# Designing a minibinder for a Bacillaceae Mrr domain protein

The target is a restriction endonuclease type IV Mrr domain-containing protein from Bacillaceae.

Target sequence: MEELRQSSINQIDQMNGRQFEEYSSSLYESLGYHTEVTKESGDFGADLILKNNDETIIVQAKRYSNKVSIQAVQEIVAAKGFYSANHAWVVTNNYFTAPARKLADANDVLLLDRDLLIKLSAQVNRQNTQRPTKLEQSSL

Starting binder: MSAEELLDIFARQRRIGFAGANSPRQGRRALKELINKLPPEYRRPFEELLRELDAADSRENLERVRAKAEELARRFEEELRRRQ

This is the structural model for those sequences.
């Protein structure tokens, strides 16, 4: 009875960090972003840069066995300044600690946790494995 | 702005929107940013949602407004596709 709604997240849980960065890049490209995997610099790092039109979004992709702490949020806040990015995201296969959520709120960092990642992966998988089906529409 | 650009904006709002927003404050910011990207004729329904978000500072209200924003984006996406 249970659908395989956890199957893609289980595969994600087995990835190493680089694999997760590449998976995240592919996921966001399927959602319409142009993505680039960055080379982390010493003091200021972002794992991905997403672009659409004239917006730049920097992303840290954290594949962790435990909840993501404030350190990831601190790092992306600093990276936002370095890259002069419009937006900063942290994405994880796990959840965030309460302090991480508070710091992200104060600094306008978007947090994409395990539940959202599952939702997005399912949406992209439906797009990729199903023929596009439009609701019947009339031209005007 | 092209219909393709509008469809892209609504599709992203429907899929990601401000779903990762951690608070009504972040939700309000995300909603304001969406409104600023839209042509004027699409703004009023989202401006109404912004007022709804301002009326109550709770997670339940944030989730309710998020669901309405996703439905609005879906509806406008369908309308745009019908015209194409």
């Amino acid at each position: 009875m249970e659908e395989l709604r956890q199957s893609s997240i289980n595969q994600i849980d087995q990835m190493n960090g680089r694999q997760f960065e590449e998976y995240s890049s592919s996921l966001y490209e399927s959602l319409g972003y142009h993505t680039e995997v960055t080379k982390e610099s010493g003091d200021f790092g972002a794992d991905l840069i997403l672009k659409n039109n004239d917006e730049t979004i920097i992303v840290q992709a954290k594949r962790y066995s435990n909840k993501v702490s404030i350190q990831a949020v601190q790092e992306i806040v600093a990276a936002k300044g370095f890259y002069s990015a419009n937006h900063a995201w942290v994405v994880t296969n796990n959840y965030f600690t309460a302090p991480a959520r508070k710091l992200a709120d104060a600094n306008d960092v978007l947090l994409l946790d395990r539940d959202l990642l599952i939702k997005l992966s399912a949406q992209v998988n439906r797009q990729n494995t199903q023929r596009p089906t439009k609701l019947e529409q009339s031209s005007l | 702005m092209s219909a393709e650009e509008l469809l892209d904006i609504f599709a992203r709002q429907r899929r990601i929107g401000f779903a990762g927003a951690n608070s009504p404050r972040q939700g309000r910011r995300a909603l304001k940013e969406l409104i600023n990207k839209l042509p004027p004729e699409y703004r009023r329904p989202f401006e109404e949602l912004l007022r709804e978000l301002d009326a109550a500072d709770s997670r339940e209200n944030l989730e309710r407004v998020r669901a309405k924003a996703e439905e609005l984006a879906r509806r406008f996406e369908e309308e745009l596709r019908r015209r194409q």

Every structure and binding outcome here is a computed prediction, and none has been measured.

## Variant 1: G20Y/Q26R

Engineered into the starting binder, G20Y/Q26R is predicted to loosen binding. G20, in binder helix 1, lies near target L110, L111 and L116, while Q26, in helix 2, hydrogen-bonds to the backbone of target V109. The variant cannot be placed reliably. Both swaps add bulk, so crowding is plausible.

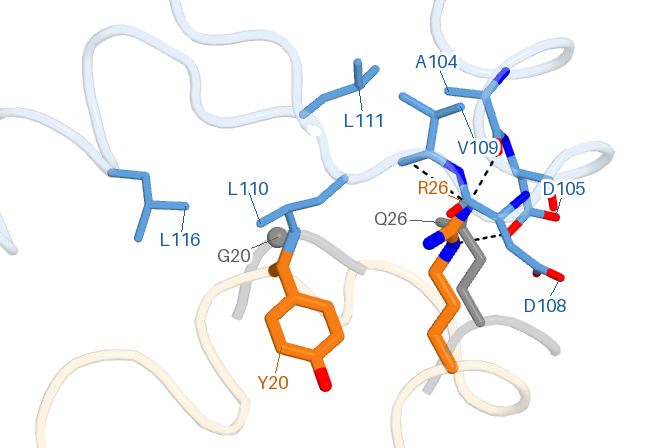
G20Y/Q26R near target V109, L110 and L111, with old side chains gray, new ones orange and target residues blue. Throughout, dashed lines are the polar contacts of just the one model drawn; the text follows the consensus of the predictions, so the two can differ.

## Variant 2: Q26V/R81Y

Against the starting binder, Q26V/R81Y is predicted to be worse. No dependable complex emerges. Valine cannot reproduce the side-chain hydrogen bonding of binder Q26, a possible cause, although R81 in helix 4, which has no consistent target contact, changes too.

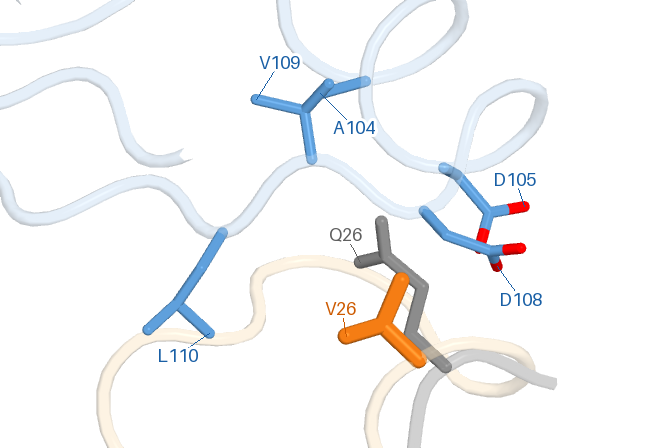
Q26V beside target D105, D108 and V109.

## Variant 3: R12L/S23R

R12L/S23R is likely a setback for predicted binding. R12, in binder helix 1, rests against target Y33, and the binder's loop residue S23 hydrogen-bonds to target D105. Arginine could in principle pair with that aspartate, but it is much longer than serine, and the variant's placement is uncertain.

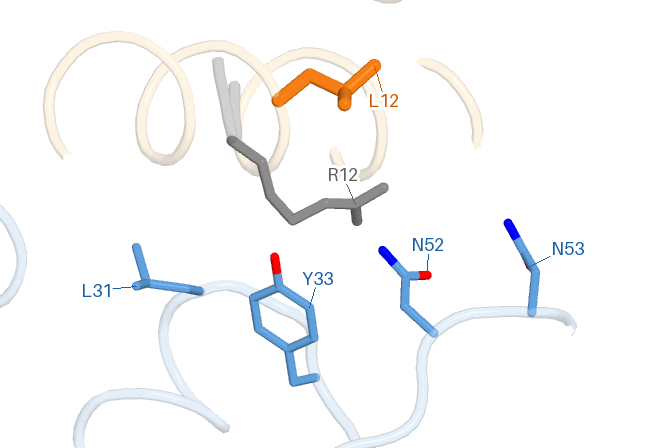
R12L beside target L31, Y33 and N52.

## Variant 4: R12F/E78H

Under R12F/E78H, predicted affinity goes down. Phenylalanine might seem a natural partner for target Y33, yet no reliable binding arrangement appears. E78, in binder helix 4, has no regular target contact, so suspicion falls on the loss of R12.

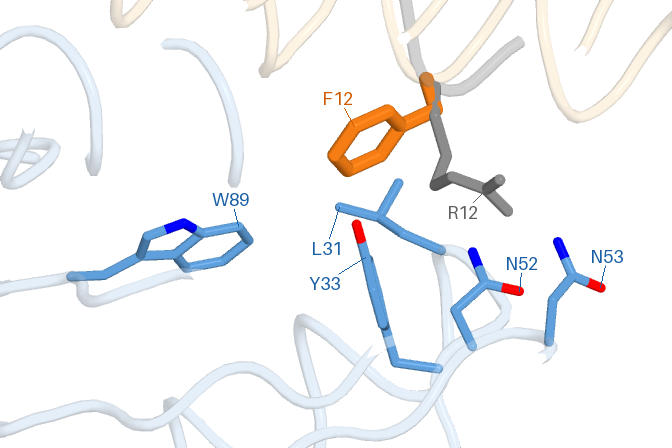
R12F beside target L31, Y33 and W89.

## Variant 5: R12M/I16Y/R81M

With R12M/I16Y/R81M, modelled binding weakens. Methionine keeps the flexibility of binder R12 but lacks its polar tip, and tyrosine enlarges binder I16, which sits against target W89. The complex is too uncertain to separate these effects from that of R81M.

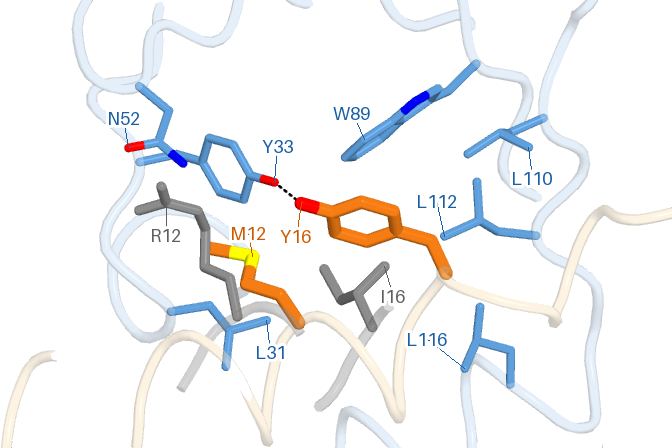
R12M/I16Y among target Y33, W89 and L110.

## Variant 6: E70K/R83Q

E70K/R83Q, applied to the starting binder, yields roughly equivalent predicted binding. Reversing the charge at binder position 70, in helix 4, removes a salt bridge to target K119, and the lysine only grazes target Q123. Position 83 stays off the interface.

Meanwhile, binder R12 gains a hydrogen bond to the backbone of target G32, and the backbone of binder R15 gains one to target Q123. The salt bridge appears dispensable, or these gains offset it. The starting binder remains the best design so far.

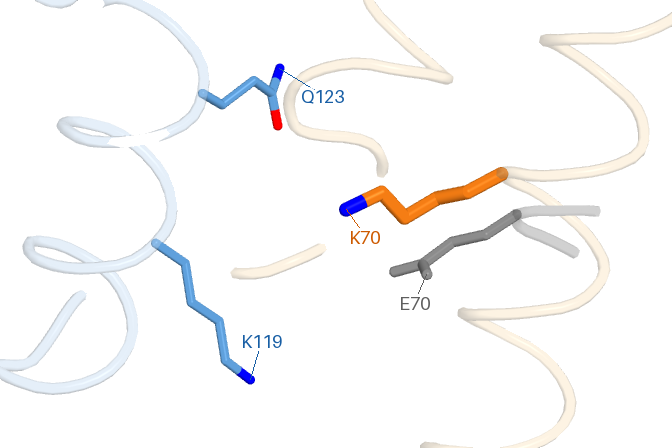
E70K beside target K119 and Q123.

## Variant 7: D8E/K37E/R83A

Introducing D8E/K37E/R83A is predicted to loosen binding, and the variant's position is unresolved. Binder D8 and R83 have no stable target contacts, but K37, in helix 2, forms a salt bridge with target E55. Glutamate would turn that attraction into repulsion, the most evident possible cause.

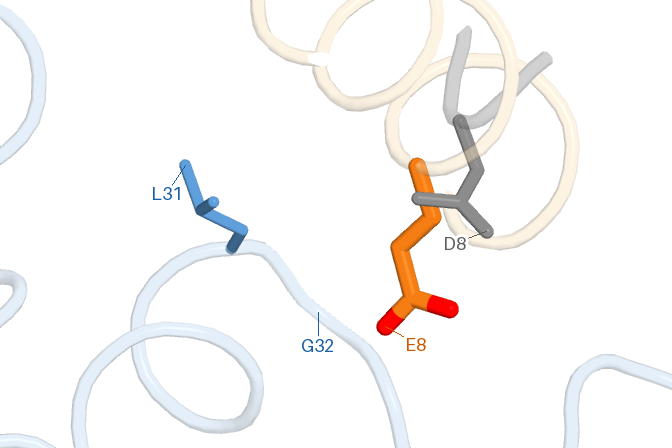
D8E beside target L31 and G32.

## Variant 8: R12L/R15L/N22D

Compared with the starting binder, R12L/R15L/N22D is predicted to fare worse. All three swaps alter contacts from binder helix 1: R12 with target Y33, R15 with target L31 and Q123, and N22 with target L111. With two positive charges removed and a negative one added, no trustworthy complex forms in the model, and no single swap can be blamed.

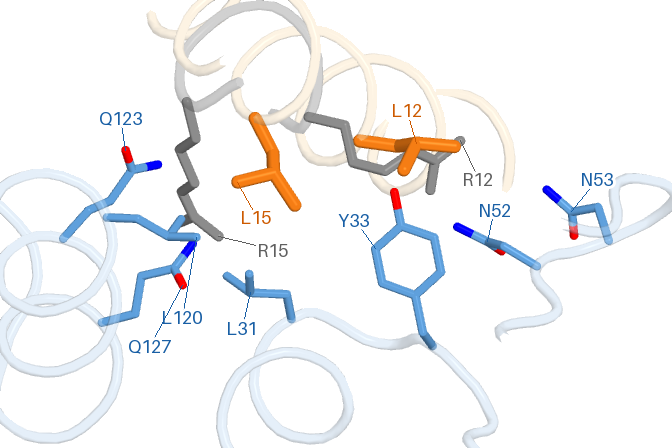
R12L/R15L near target L31, Y33 and Q123.

## Variant 9: R12Y/S23R

R12Y/S23R probably sets predicted binding back. Tyrosine offers a ring and a hydroxyl in place of the binder arginine beside target Y33, but placement is again unreliable. As in variant 3, the accompanying loss of the serine that bonds to target D105 may contribute.

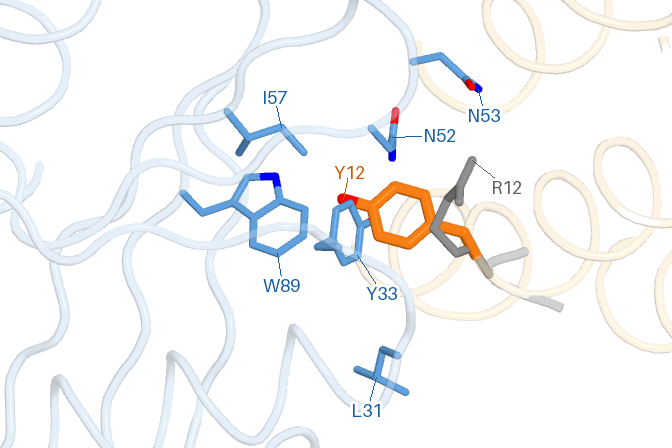
R12Y near target Y33 and N52, with the variant overlaid on the earlier design's pose.

## Variant 10: N22S

Under N22S, predicted affinity goes up. At the end of binder helix 1, asparagine leans on target L111, whereas serine only brushes target R101. Binder I16 also gains contact with target Y28. A smaller polar side chain may let the helix seat more comfortably. This variant becomes the best design so far.

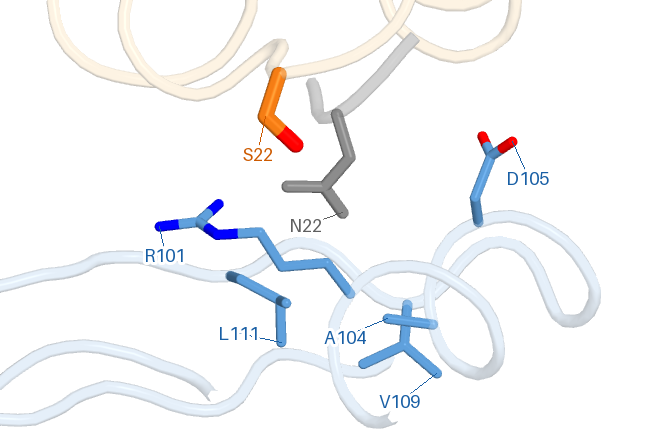
N22S among target R101, D105 and L111.

## Variant 11: A19L

With A19L, modelled binding weakens. In binder helix 1, alanine scarcely reaches target L116, and leucine makes fuller contact. However, binder R12 loses target Y33, and binder I16 loses target Y28 and L120. The larger side chain may prop the helix away from its other partners.

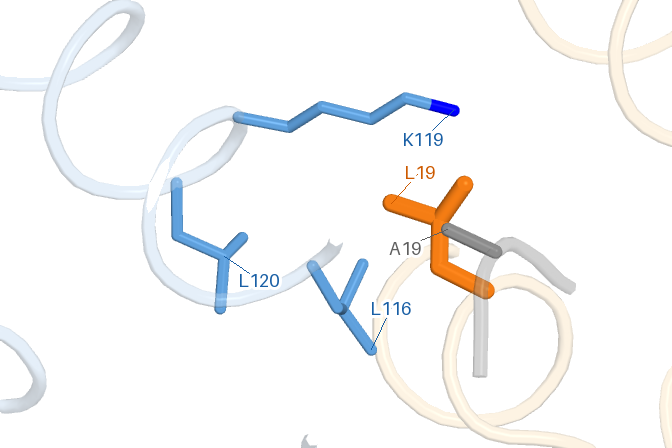
A19L beside target L116, K119 and L120.

## Variant 12: Q26F

Q26F, applied to the best design so far, yields a far looser predicted binder. The hydrogen bond from binder Q26 to the backbone of target V109 is unavailable to phenylalanine, and the complex becomes uncertain. This lone swap suggests that a large nonpolar ring suits the site poorly.

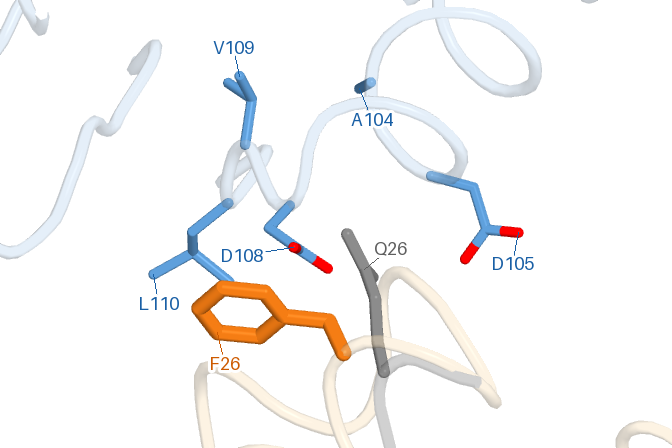
Q26F beside target D108, V109 and L110.

## Variant 13: D8N/A11R/A30M

Engineered into the best design so far, D8N/A11R/A30M tightens predicted binding. None of the original residues holds a consistent target contact. Now, in binder helix 1, N8 grazes target L31 and G32 while R11 lies against target L31. In helix 2, M30 reaches target L110. Binder S22 also gains contact with target D105.

The longer side chains plausibly cover more exposed hydrophobic surface, since even arginine has a nonpolar stem. No swap is tested alone, and all three are carried forward.

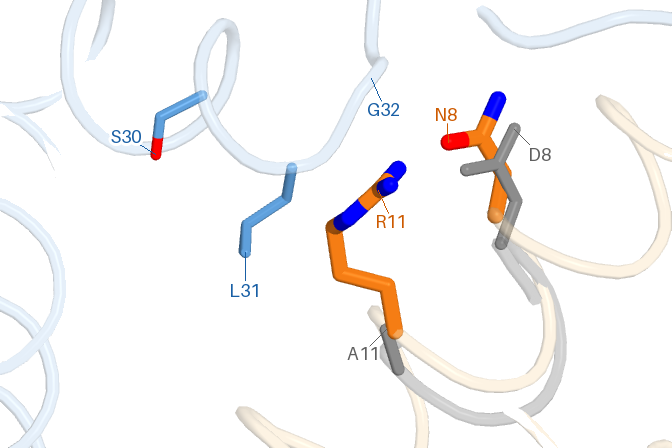
D8N/A11R beside target S30, L31 and G32.

## Variant 14: Q26V

Against the new best design, Q26V is predicted to be worse. Valine touches target D105 but gives up the hydrogen bond to the backbone of target V109, and binder S22 loses target R101. Since arginine also appears in a weaker variant, both the length and the amide of glutamine may matter.

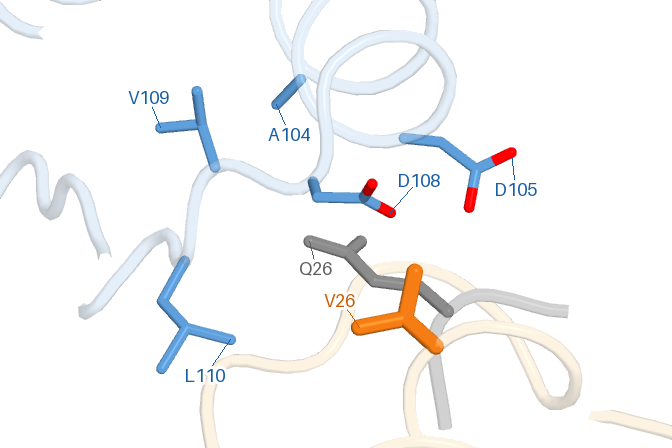
Q26V among target D105, D108 and V109.

## Variant 15: R12L/R25Y/M30I

R12L/R25Y/M30I is likely a large setback for predicted binding. In the best design so far, binder R12 hydrogen-bonds to the backbone of target L31 and G32. Binder R25, in helix 2, forms salt bridges with target D105 and D108 and bonds to the D105 backbone. The swaps remove both arginines and shorten the residue that reaches target L110. No credible arrangement remains, and the loss cannot be apportioned.

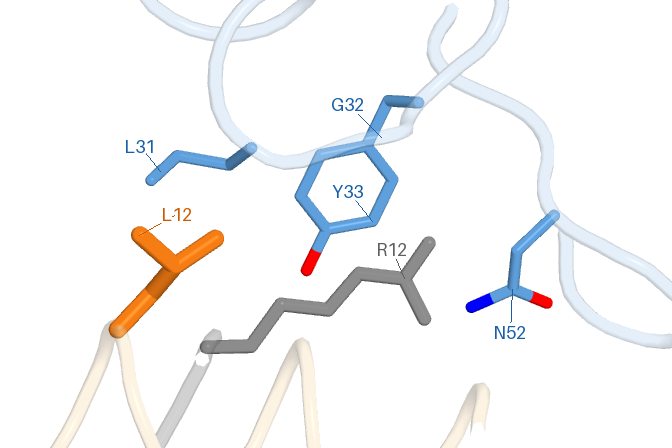
R12L near target L31, G32 and Y33, with the variant overlaid on the earlier design's pose.

## Variant 16: R12I/R15H/E70D

Under R12I/R15H/E70D, predicted affinity goes down. Binder I12 touches target Y33 and N52 but lacks arginine's hydrogen bonds. Binder H15 keeps target L31 and Q123 but loses L120, and the shorter D70 only skims target K119. Binder R25 also loses its salt bridge to target D108. Several losses may add up here.

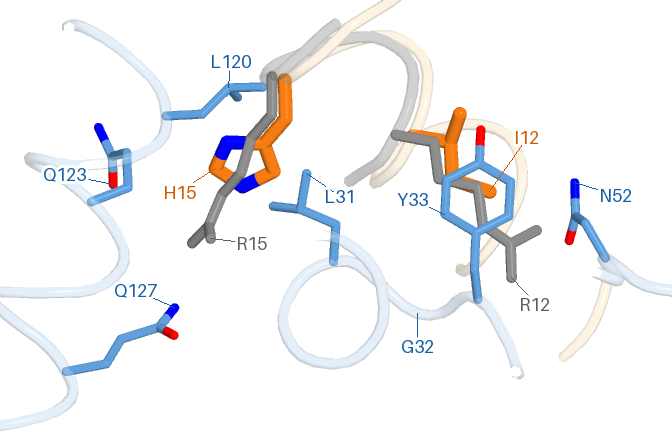
R12I/R15H near target L31, Y33 and Q123.

## Variant 17: R12I

With R12I alone, modelled binding weakens sharply. Isoleucine still meets target Y33, but the hydrogen bonds to the backbone of target L31 and G32 disappear. Binder I16 loses target Y28 and L31, and binder G20 loses a backbone-to-backbone hydrogen bond with target L111.

Arginine's polar tip thus appears to anchor helix 1, consistent with every replacement tried here. The contacts do not explain why variant 16, which includes this swap, suffers less.

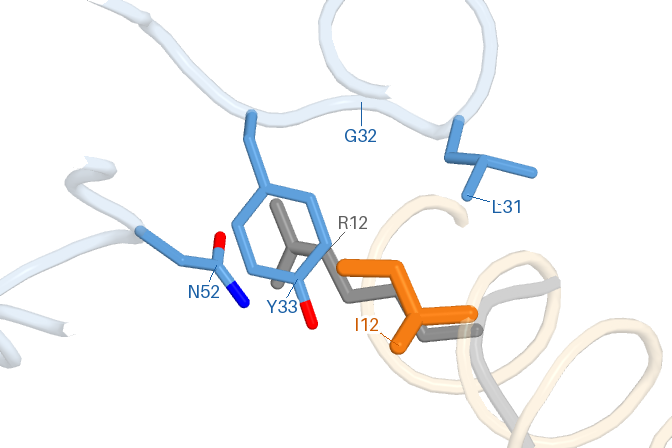
R12I beside target L31, G32 and Y33.

## Variant 18: S22G

S22G yields a much looser predicted binder than the best design so far. Serine touches target R101 and D105, while glycine keeps no regular contact. Binder R12 gains target N52 and binder R15 bonds to the backbone of target S30, but the I16 contact with target Y28 and the G20 bond to target L111 vanish.

Serine outperforms both asparagine and glycine, suggesting that the site needs a small side chain. Glycine's flexibility may also unsettle the helix end.

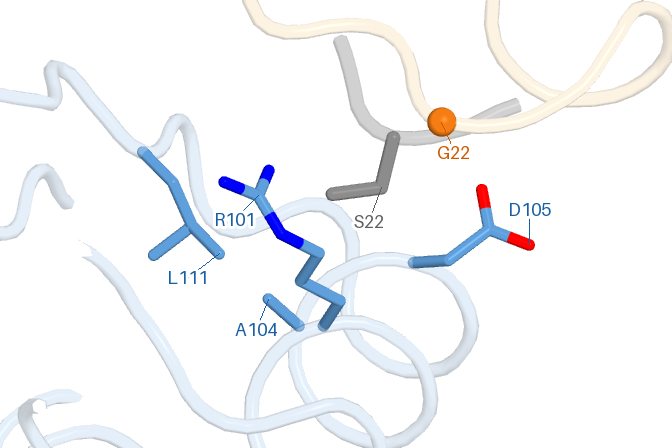
S22G among target R101, D105 and L111.

## Variant 19: Q13I/R15F

Introduced into the best design so far, Q13I/R15F tightens predicted binding. Both swaps lie in binder helix 1, where position 13 has no consistent target contact before or after. R15 touches target L31, L120 and Q123, whereas F15 nestles among target L31, W89, L110, L112 and L120.

The binder shifts. Its N8 settles against target L31 and G32, its R11 backbone bonds to target Q123, and its I16 loses target Y28, L31 and W89. An aromatic ring in this hydrophobic hollow is the likeliest explanation, though Q13I may contribute. Both swaps are kept.

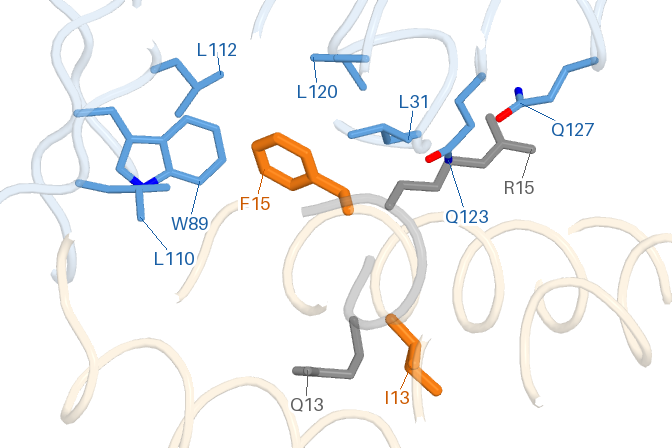
Q13I/R15F with target L31, W89, L110, L112 and L120.

## The final design

Variant 19 is the best overall. It carries D8N/A11R/Q13I/R15F/N22S/A30M, has a confidently modelled interface, and is predicted to bind far better than the starting binder.

Final binder: MSAEELLNIFRRIRFIGFAGASSPRQGRRMLKELINKLPPEYRRPFEELLRELDAADSRENLERVRAKAEELARRFEEELRRRQ

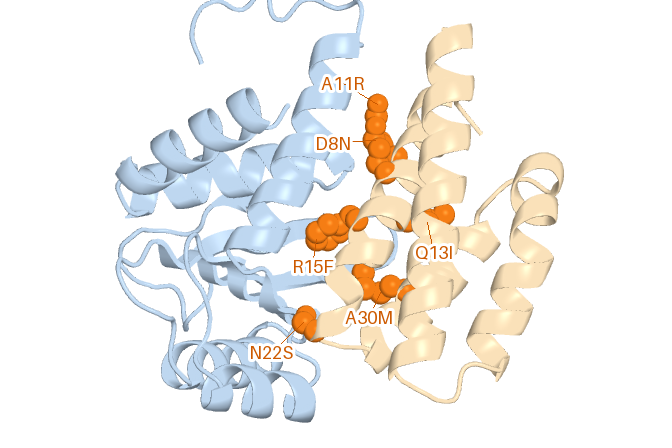
The final complex, with the target pale blue, the binder pale orange and side chains that differ from the start as orange spheres.

## What this target wants from a binder

The predictions favor a hydrophobic center with polar anchors around it. Binder F15 fills the hollow lined by target L31, W89, L110, L112 and L120. Beside it, binder F18 lies against target K119 and L120, and binder M30 against target H87 and W89. Binder N8 and R11 extend the interface to target G32 and Q127, respectively. The benefits of N8, R11, F15 and M30 are inferred from combined swaps.

The best-supported polar choices are binder positions 12, 22 and 26. Position 12 favors arginine, which bonds to the backbone of target L31 and G32. Position 22 favors serine, which ends up bonding to the backbone of target L111. Position 26 favors glutamine, whose final partners are target H87 and the D108 backbone. With weaker evidence, positive charges suit binder positions 25 and 37, which in the final design pair with target D108 and D54.

The predictions discourage nonpolar replacements at binder positions 12 and 26, glycine at 22, and leucine's bulk at 19. Added hydrophobic surface appears to help where there is room for it and the backbone-binding anchors stay intact.